# Replacing side chains on a nanobody against a gammaproteobacterial N-acetyltransferase

A surface that mixes greasy and charged groups poses an awkward chemical problem: a binder has to cover the nonpolar parts without stranding a charge or setting like against like. The site on this N-acetyltransferase from Gammaproteobacteria was such a surface, with leucine, tyrosine and proline among arginines and glutamates. All structures and binding outcomes described here came from computation, and none was measured.

Target sequence: MIRPYHPTDSDALLDLWLRASLQAHDFVPETFWYEQLPAMRELYLPQAETLVLEEQGQVLGFASLHEQRLAALFVSPDAQGRGLGSQLLDETKRRRNRLELGVYRANTRAVAFYRAGGFVTLDETRDPHTGQPELTMCWSRQ

Starting nanobody (VHH): DVQLQESGGGLVQAGGSLRLSCAASGSVSSLFAMGWWRQAPGKEREFVARIENNGVTYLADSVKGRFTISIDSAENTLALQMNRLKPEDTAVYYCFAVDFRNYWGQGTQVTVSS

Backbone model:
């Protein structure tokens, strides 16, 4: 079930975000992700439109939107390989005519996921948080 | 959209000081952080300093004690005060800002002669 985020979800969401980020981004120092927790809680989540994928009271994934940007899409490491990421992505597409995102070039699994989801690469820059090469990708409704 | 304009770069003798500025314009009310990276010839881009909207600052170890980052919130102007400059500080300095997107300036050259 995909439902809107509620503030009572913040602890579960941030735990999921942290675990998924550490798994997917071994090329980024671990301390960075812990240092970003306050910004996620205090700046990102309050300003984003966040959708939560829940089963039997457990948060298994989420996606965050701001304007035309897909700011986050994460699935619990324990629930990967079940098509949950595609379900979240499809829901975000129902809410926007165009989506734009950043994804680290080194996260080849995520790049392949978005390409399969109809995203194309527009540009490559550097993420100012980590210095890592980052692709800008977009999708538009046809 | 946010536009960034750097200024204050130039040539300075070792031991001297420079103050870099980065003026932010456009949709600036919701910025989460601003800061600086630098790139010396033949090297990868290196983090210098960041200031977050809550006032917390981060500096690279190589510049701690010599550089100070600050922001004039009334004018959305980021400053980097660089003291006791060394030849190793020679680089193009890039301003950045972040909200849900990343923004980069075009860079300003700092040259420290020995």
């Amino acid at each position: 079930m995909i439902r809107p985020y509620h503030p009572t979800d913040s602890d579960a969401l941030l735990d999921l975000w942290l675990r998924a980020s550490l798994q997917a981004h071994d090329f980024v120092p671990e301390t960075f992700w812990y240092e970003q927790l306050p910004a996620m809680r205090e700046l990102y989540l309050p300003q984003a439109e966040t959708l939560v994928l829940e089963e039997q009271g457990q948060v298994l994934g989420f996606a965050s939107l701001h304007e035309q940007r897909l700011a986050a899409l994460f699935v619990s490491p324990d629930a990967q390989g079940r098509g949950l990421g595609s379900q979240l992505l499809d829901e975000t597409k129902r809410r926007r005519n165009r989506l734009e995102l950043g994804v680290y070039r080194a996260n080849t699994r995520a790049v392949a996921f978005y390409r399969a989801g109809g995203f194309v690469t527009l540009d490559e820059t550097r993420d100012p948080h980590t210095g890592q090469p980052e692709l800008t990708m977009c999708w538009s409704r046809q | 959209d946010v536009q960034l304009q750097e200024s204050g770069g130039g040539l300075v003798q070792a031991g001297g000081s420079l103050r870099l500025s980065c003026a932010a314009s456009g949709s600036v009310s919701s910025l989460f952080a601003m800061g600086w990276w630098r790139q010396a010839p033949g090297k990868e881009r290196e983090f210098v300093a960041r200031i977050e909207n809550n006032g917390v600052t981060y500096l690279a170890d190589s510049v701690k004690g010599r550089f100070t980052i600050s922001i004039d919130s009334a004018e959305n102007t980021l400053a980097l005060q660089m003291n006791r400059l060394k030849p190793e500080d020679t680089a193009v300095y890039y301003c950045f800002a972040v909200d849900f997107r990343n923004y980069w300036g075009q860079g300003t050259q700092v040259t420290v002669s020995s």

Residues are numbered sequentially along each chain, not by an antibody scheme. Each variant was made from, and compared with, the best design so far, called the reference.

At the start, the binder's CDR3 lay between two parts of the target. Its Phe100 sat among helix and strand residues, while Phe96, Val98 and Asn102 gathered around the target's loop residue Pro128, joined by Trp37 and Trp104 of the binder's framework. The binder's Phe32 (CDR1) and Asn53 (CDR2) rested against the target's helical Leu43.

## Phe96Tyr

Phe96Tyr, in CDR3, was predicted to come out behind the reference. Tyrosine still lay against the target's Pro128, as phenylalanine had, but the binder's Asn53 lost its contact with target Leu43. Aromatic faces pair well with proline rings, and the added hydroxyl may have been hard to accommodate in that nonpolar contact. The starting design remained the reference.

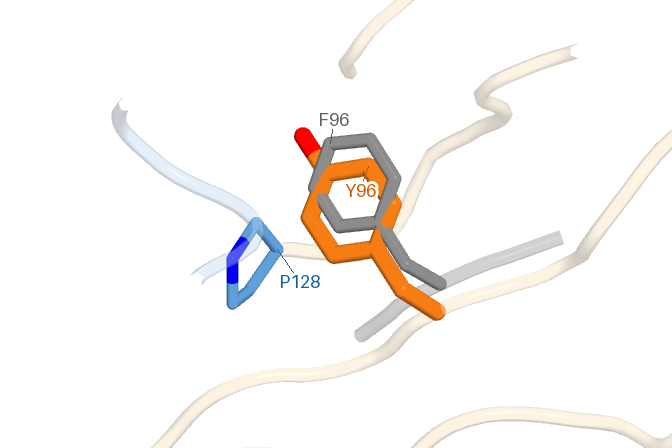
Phe96Tyr beside the target's Pro128, with the old side chain in gray, the new one in orange and target residues in blue. Each close-up shows one of several predicted models, with close polar atoms joined by dashes; some don't hold up in repeat predictions, and the text doesn't count them.

## Ser30Arg and Asn102Ser

The variant with Ser30Arg in CDR1 and Asn102Ser in CDR3 was judged likely to bind far less avidly than the reference, and the model could not place it reliably. Ser30 had only grazed the target's Gln47, whereas Asn102 had leaned on Pro128 and hydrogen-bonded to Glu134. Serine may have been too short to reach that carboxylate, or arginine too bulky for its position. Both replacements were dropped.

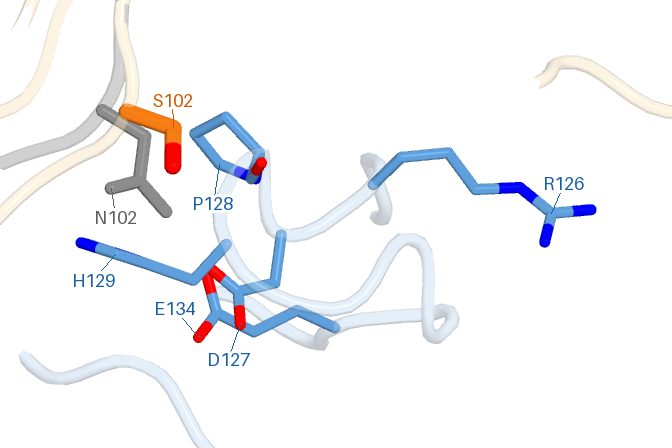
Asn102Ser, overlaid on the reference pose, with target Arg126, Asp127, Pro128, His129 and Glu134.

## Asn53Ile and Asp99Leu

Together, Asn53Ile in CDR2 and Asp99Leu in CDR3 were expected to weaken binding. Isoleucine kept the contact with target Leu43, while leucine did not maintain Asp99's faint touch on target Tyr44. The binder gained hydrogen bonds from Ser30 to target Gln47 and from Asn102 to target Asp127, but its Val98 came away from Pro128 and its Trp104 from Arg126. The new bonds apparently did not repay the lost packing, and the reference stood.

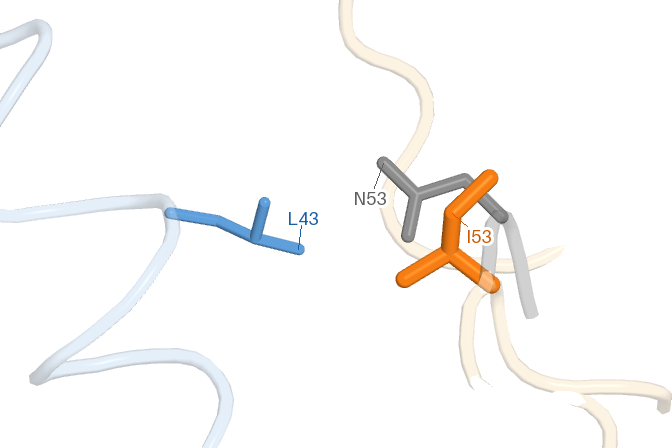
Asn53Ile next to the target's Leu43.

## Phe32Trp and Phe100Glu

According to the structural model, Phe32Trp with Phe100Glu greatly decreased binding, leaving no dependable pose. Phe32 had covered the target's Leu43 and Tyr44. Phe100 had nestled among target Tyr44, Gln47, Ala48, His66 and Ala71, with its backbone hydrogen-bonded to Arg69. Putting a carboxylate into such a pocket usually costs the energy of stripping away its water, although the larger ring at position 32 could also have been responsible. Neither was kept.

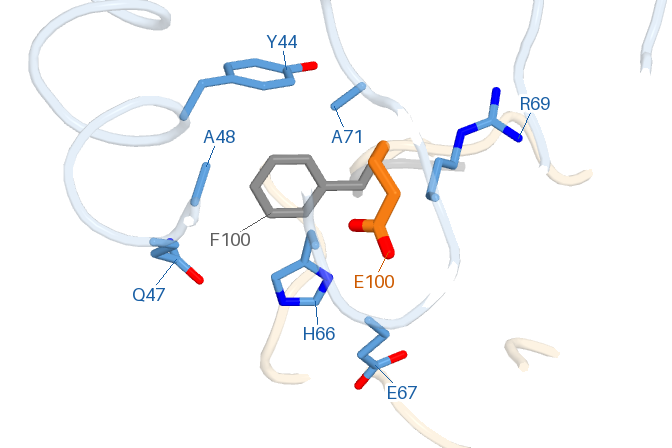
Phe100Glu, superimposed on the reference pose, amid target Tyr44, Gln47, Ala48, His66, Glu67, Arg69 and Ala71.

## Asp99Tyr

Swapping in Asp99Tyr left the nanobody a much weaker predicted binder, with no convincing placement, and the change was discarded. Asp99 had only brushed the target's Tyr44, so lost contacts did not explain the result. Perhaps the aspartate helped shape CDR3, or the larger side chain displaced neighbouring Phe100.

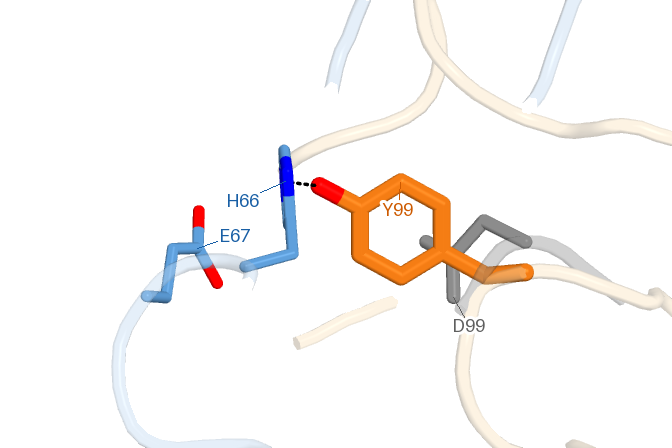
Asp99Tyr with the target's His66 and Glu67.

## Arg50Leu and Phe100Trp

Arg50Leu in CDR2, combined with Phe100Trp, was predicted to fall far behind the reference and yielded no trustworthy complex. Arg50 had been in marginal contact with the target's His129. Tryptophan preserved aromatic character at position 100, but its fused rings may have overfilled the space between target Tyr44 and His66. The loss of arginine's charge could equally have mattered, and both replacements were set aside.

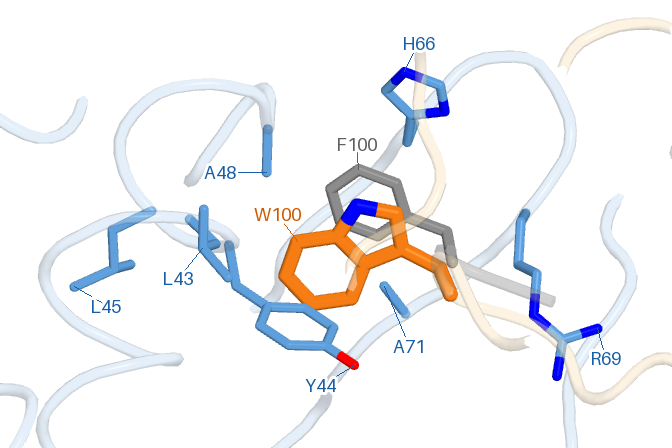
Phe100Trp, laid onto the reference pose, among target Leu43, Tyr44, Leu45, Ala48, His66, Arg69 and Ala71.

## Phe100Met

The Phe100Met variant appeared likely to bind far less avidly than the reference, and its position on the target was uncertain. Here the change at position 100 stood alone. Methionine is hydrophobic but flexible, and lacks the flat face that phenylalanine had offered to the pocket lined by target Tyr44 and His66. Shape therefore seemed to matter as well as greasiness, and Phe100 stayed.

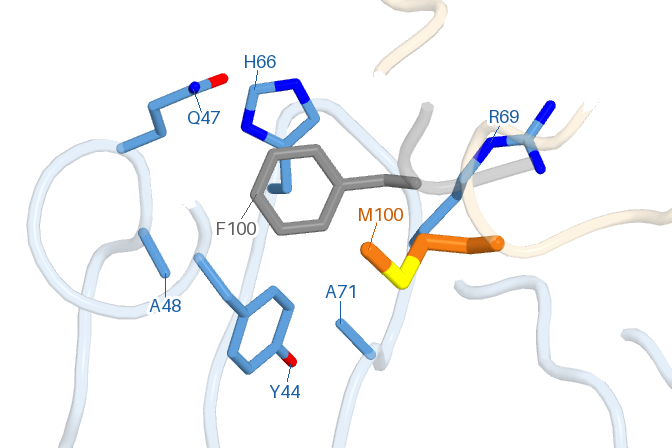
Phe100Met among the target's Tyr44, Gln47, Ala48, His66, Arg69 and Ala71.

## Phe32Trp and Asn102Met

Phe32Trp paired with Asn102Met was expected to weaken binding severely, and no credible pose emerged. Methionine could not supply the hydrogen bond that Asn102 had donated to target Glu134, and tryptophan may have crowded target Leu43 and Tyr44. Because Phe32Trp again had a partner, its own effect remained unknown. The reference was unchanged.

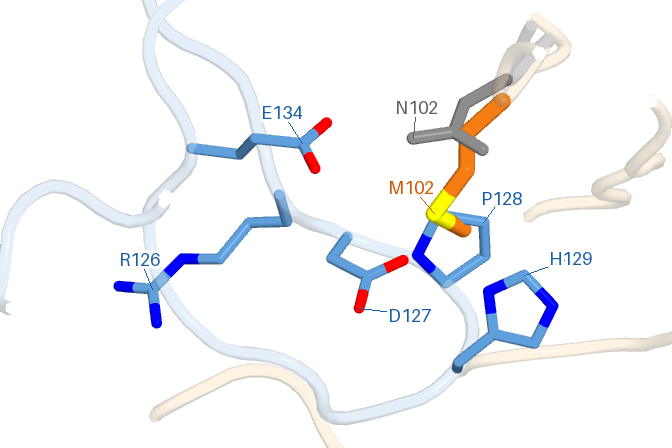
Asn102Met, overlaid on the reference pose, near target Arg126, Asp127, Pro128, His129 and Glu134.

## Phe100Leu and Asn102Asp

In the structural model, Phe100Leu with Asn102Asp sharply decreased binding and gave no settled arrangement. Leucine took the aromatic ring out of the pocket at target Tyr44. Aspartate matched asparagine in size but exchanged a hydrogen-bond donor for a negative charge facing target Glu134. Either change could have been costly, and neither went forward.

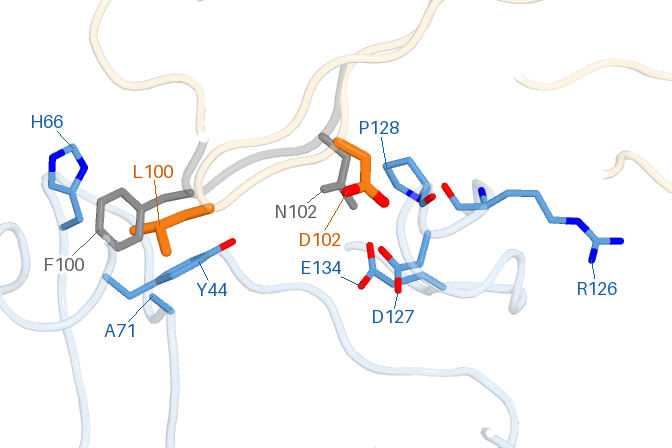
Phe100Leu and Asn102Asp, superimposed on the reference pose, with target Tyr44, His66, Ala71, Arg126, Asp127, Pro128 and Glu134.

## Phe96Ser

Swapping in Phe96Ser made the nanobody a weaker predicted binder. Serine still touched the target's Pro128, but a small polar side chain presumably covered the proline less well than a phenyl ring. As with tyrosine, keeping the contact was not enough, and Phe96 was retained.

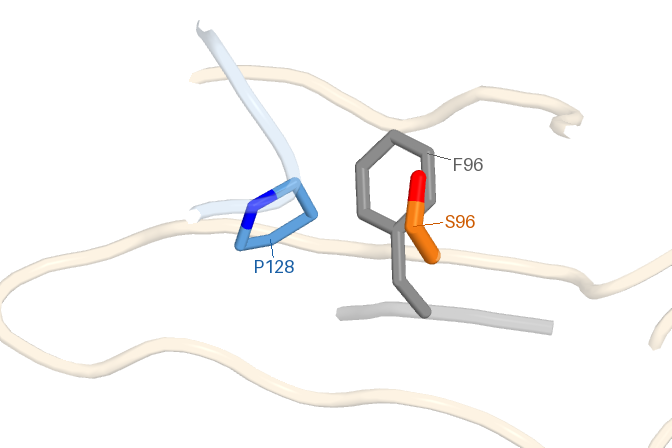
Phe96Ser beside the target's Pro128.

## Asn53Gln and Arg101Asn

Asn53Gln in CDR2, together with Arg101Asn in CDR3, was predicted to come out ahead of the reference. Glutamine continued to rest on target Leu43. The binder's Arg101 had pressed against the target's Arg69, placing positive charges close together, whereas the neutral Asn101 hydrogen-bonded to it. Trading repulsion for a hydrogen bond was a plausible source of the gain, though Gln53 may have contributed. This variant became the reference.

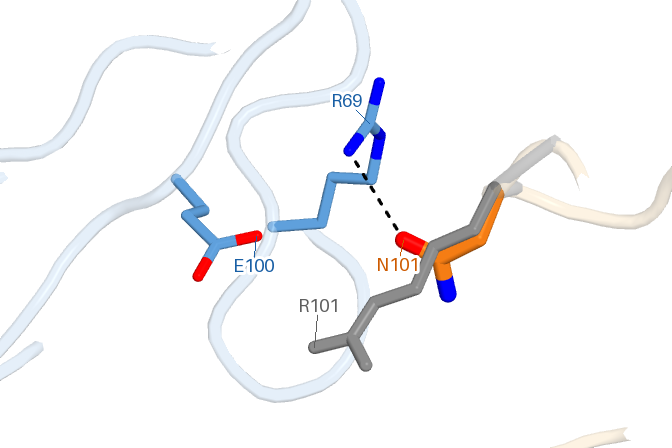
Arg101Asn with Arg69 and Glu100 of the target.

## Tyr58Lys and Val98Ala

The variant carrying Tyr58Lys in CDR2 and Val98Ala in CDR3 seemed likely to bind far less avidly than the new reference, and could not be positioned with confidence. Tyr58 had lain against the target's Glu35, and Val98 against Pro128 and His129. Lysine might have paired with the glutamate, but it removed a broad ring, while alanine offered less surface to the target loop. The two effects could not be separated, and both replacements were dropped.

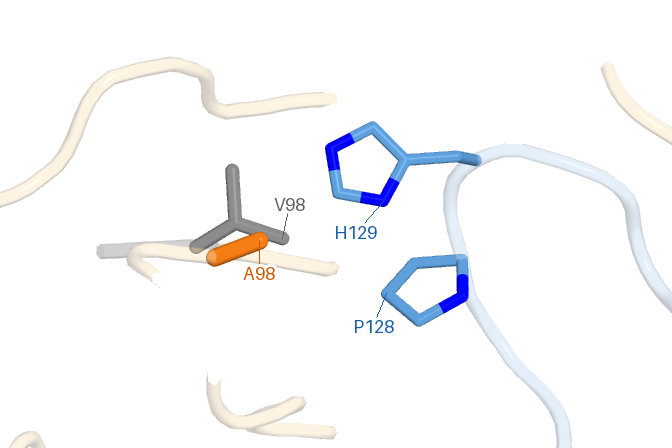
Val98Ala, laid onto the reference pose, by target Pro128 and His129.

## Leu31Phe

Leu31Phe, in CDR1, was expected to improve binding. Neither leucine nor phenylalanine touched the target consistently, so the contacts offered no explanation. The ring may have steadied the loop that presented Phe32, but that was conjecture. The replacement joined Gln53 and Asn101 in the reference.

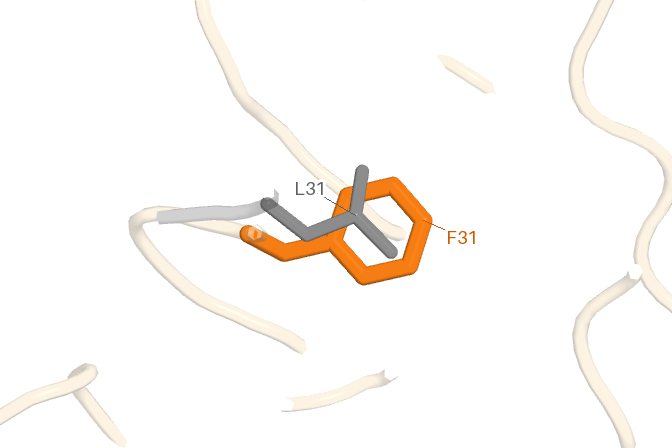
Leu31Phe, with no target residue near enough to be drawn.

## Glu52Lys

According to the structural model, Glu52Lys in CDR2 decreased binding. Glutamate had skimmed the target's Gln36, and lysine skimmed Glu35 instead. Meanwhile the binder's Arg50 lost the salt bridge it made to Glu35 in the reference, and its Tyr58 lost contact with the same residue. A positive charge near a glutamate looked attractive in isolation, but it probably disturbed the partners already there. Glu52 stayed.

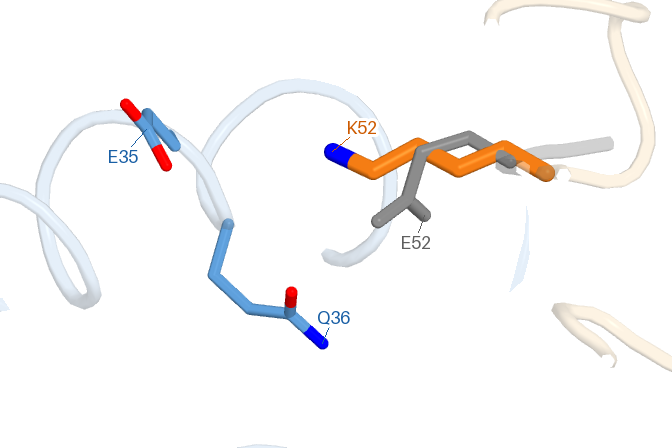
Glu52Lys near the target's Glu35 and Gln36.

## Phe96His

Swapping in Phe96His left a far weaker predicted binder without a reliable pose, so it was not kept. Histidine, like tyrosine and serine, brought polarity to the position where phenylalanine had met target Pro128, which suggested a preference for a nonpolar ring. The contacts did not show why histidine fared worst.

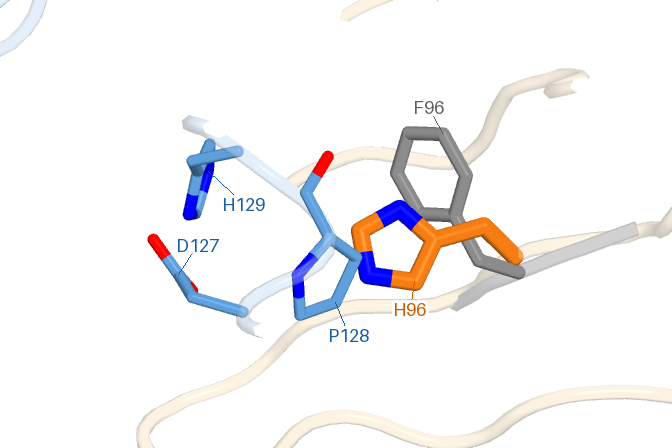
Phe96His, overlaid on the reference pose, with target Asp127, Pro128 and His129.

## What the predictions favored at this site

The best design carried Leu31Phe, Asn53Gln and Arg101Asn. It was predicted to bind far better than the starting nanobody, with a confidently modelled interface.

Final sequence: DVQLQESGGGLVQAGGSLRLSCAASGSVSSFFAMGWWRQAPGKEREFVARIEQNGVTYLADSVKGRFTISIDSAENTLALQMNRLKPEDTAVYYCFAVDFNNYWGQGTQVTVSS

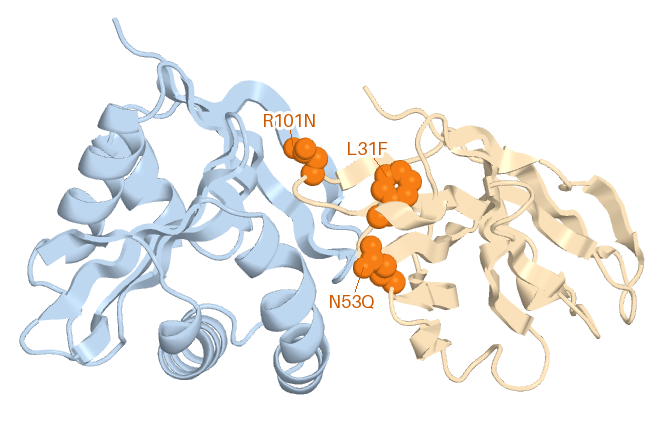
The final complex, with the target in pale blue, the binder in pale orange and side chains that differ from the start as orange spheres.

The predictions favored close, mostly nonpolar packing on two target features. The pocket around Tyr44 and His66 suited phenylalanine at binder position 100, with the binder's Phe32 covering adjacent Leu43, Tyr44 and Gln47. The Pro128 loop suited the binder's Phe96 and Val98, flanked by Trp37 and Trp104, which also hydrogen-bonded to the target backbone and were never varied.

Around these patches, the favored design matched polar groups. It used neutral amides at binder positions 101 and 102 for target Arg69 and Glu134, and salt bridges from binder Arg50 to target Glu35 and from binder Glu44 to target Arg126. It also held Gln53 against target Leu43, and Phe31 without a steady target contact.

The models argued against polar side chains at binder position 96, tyrosine at 99, lysine at 52 and methionine at 100. Other replacements of Phe100, and those of Phe32, Val98 and Asn102, fared poorly only as members of pairs, so they warranted more tentative caution, as did leaving a positive charge beside the target's Arg69.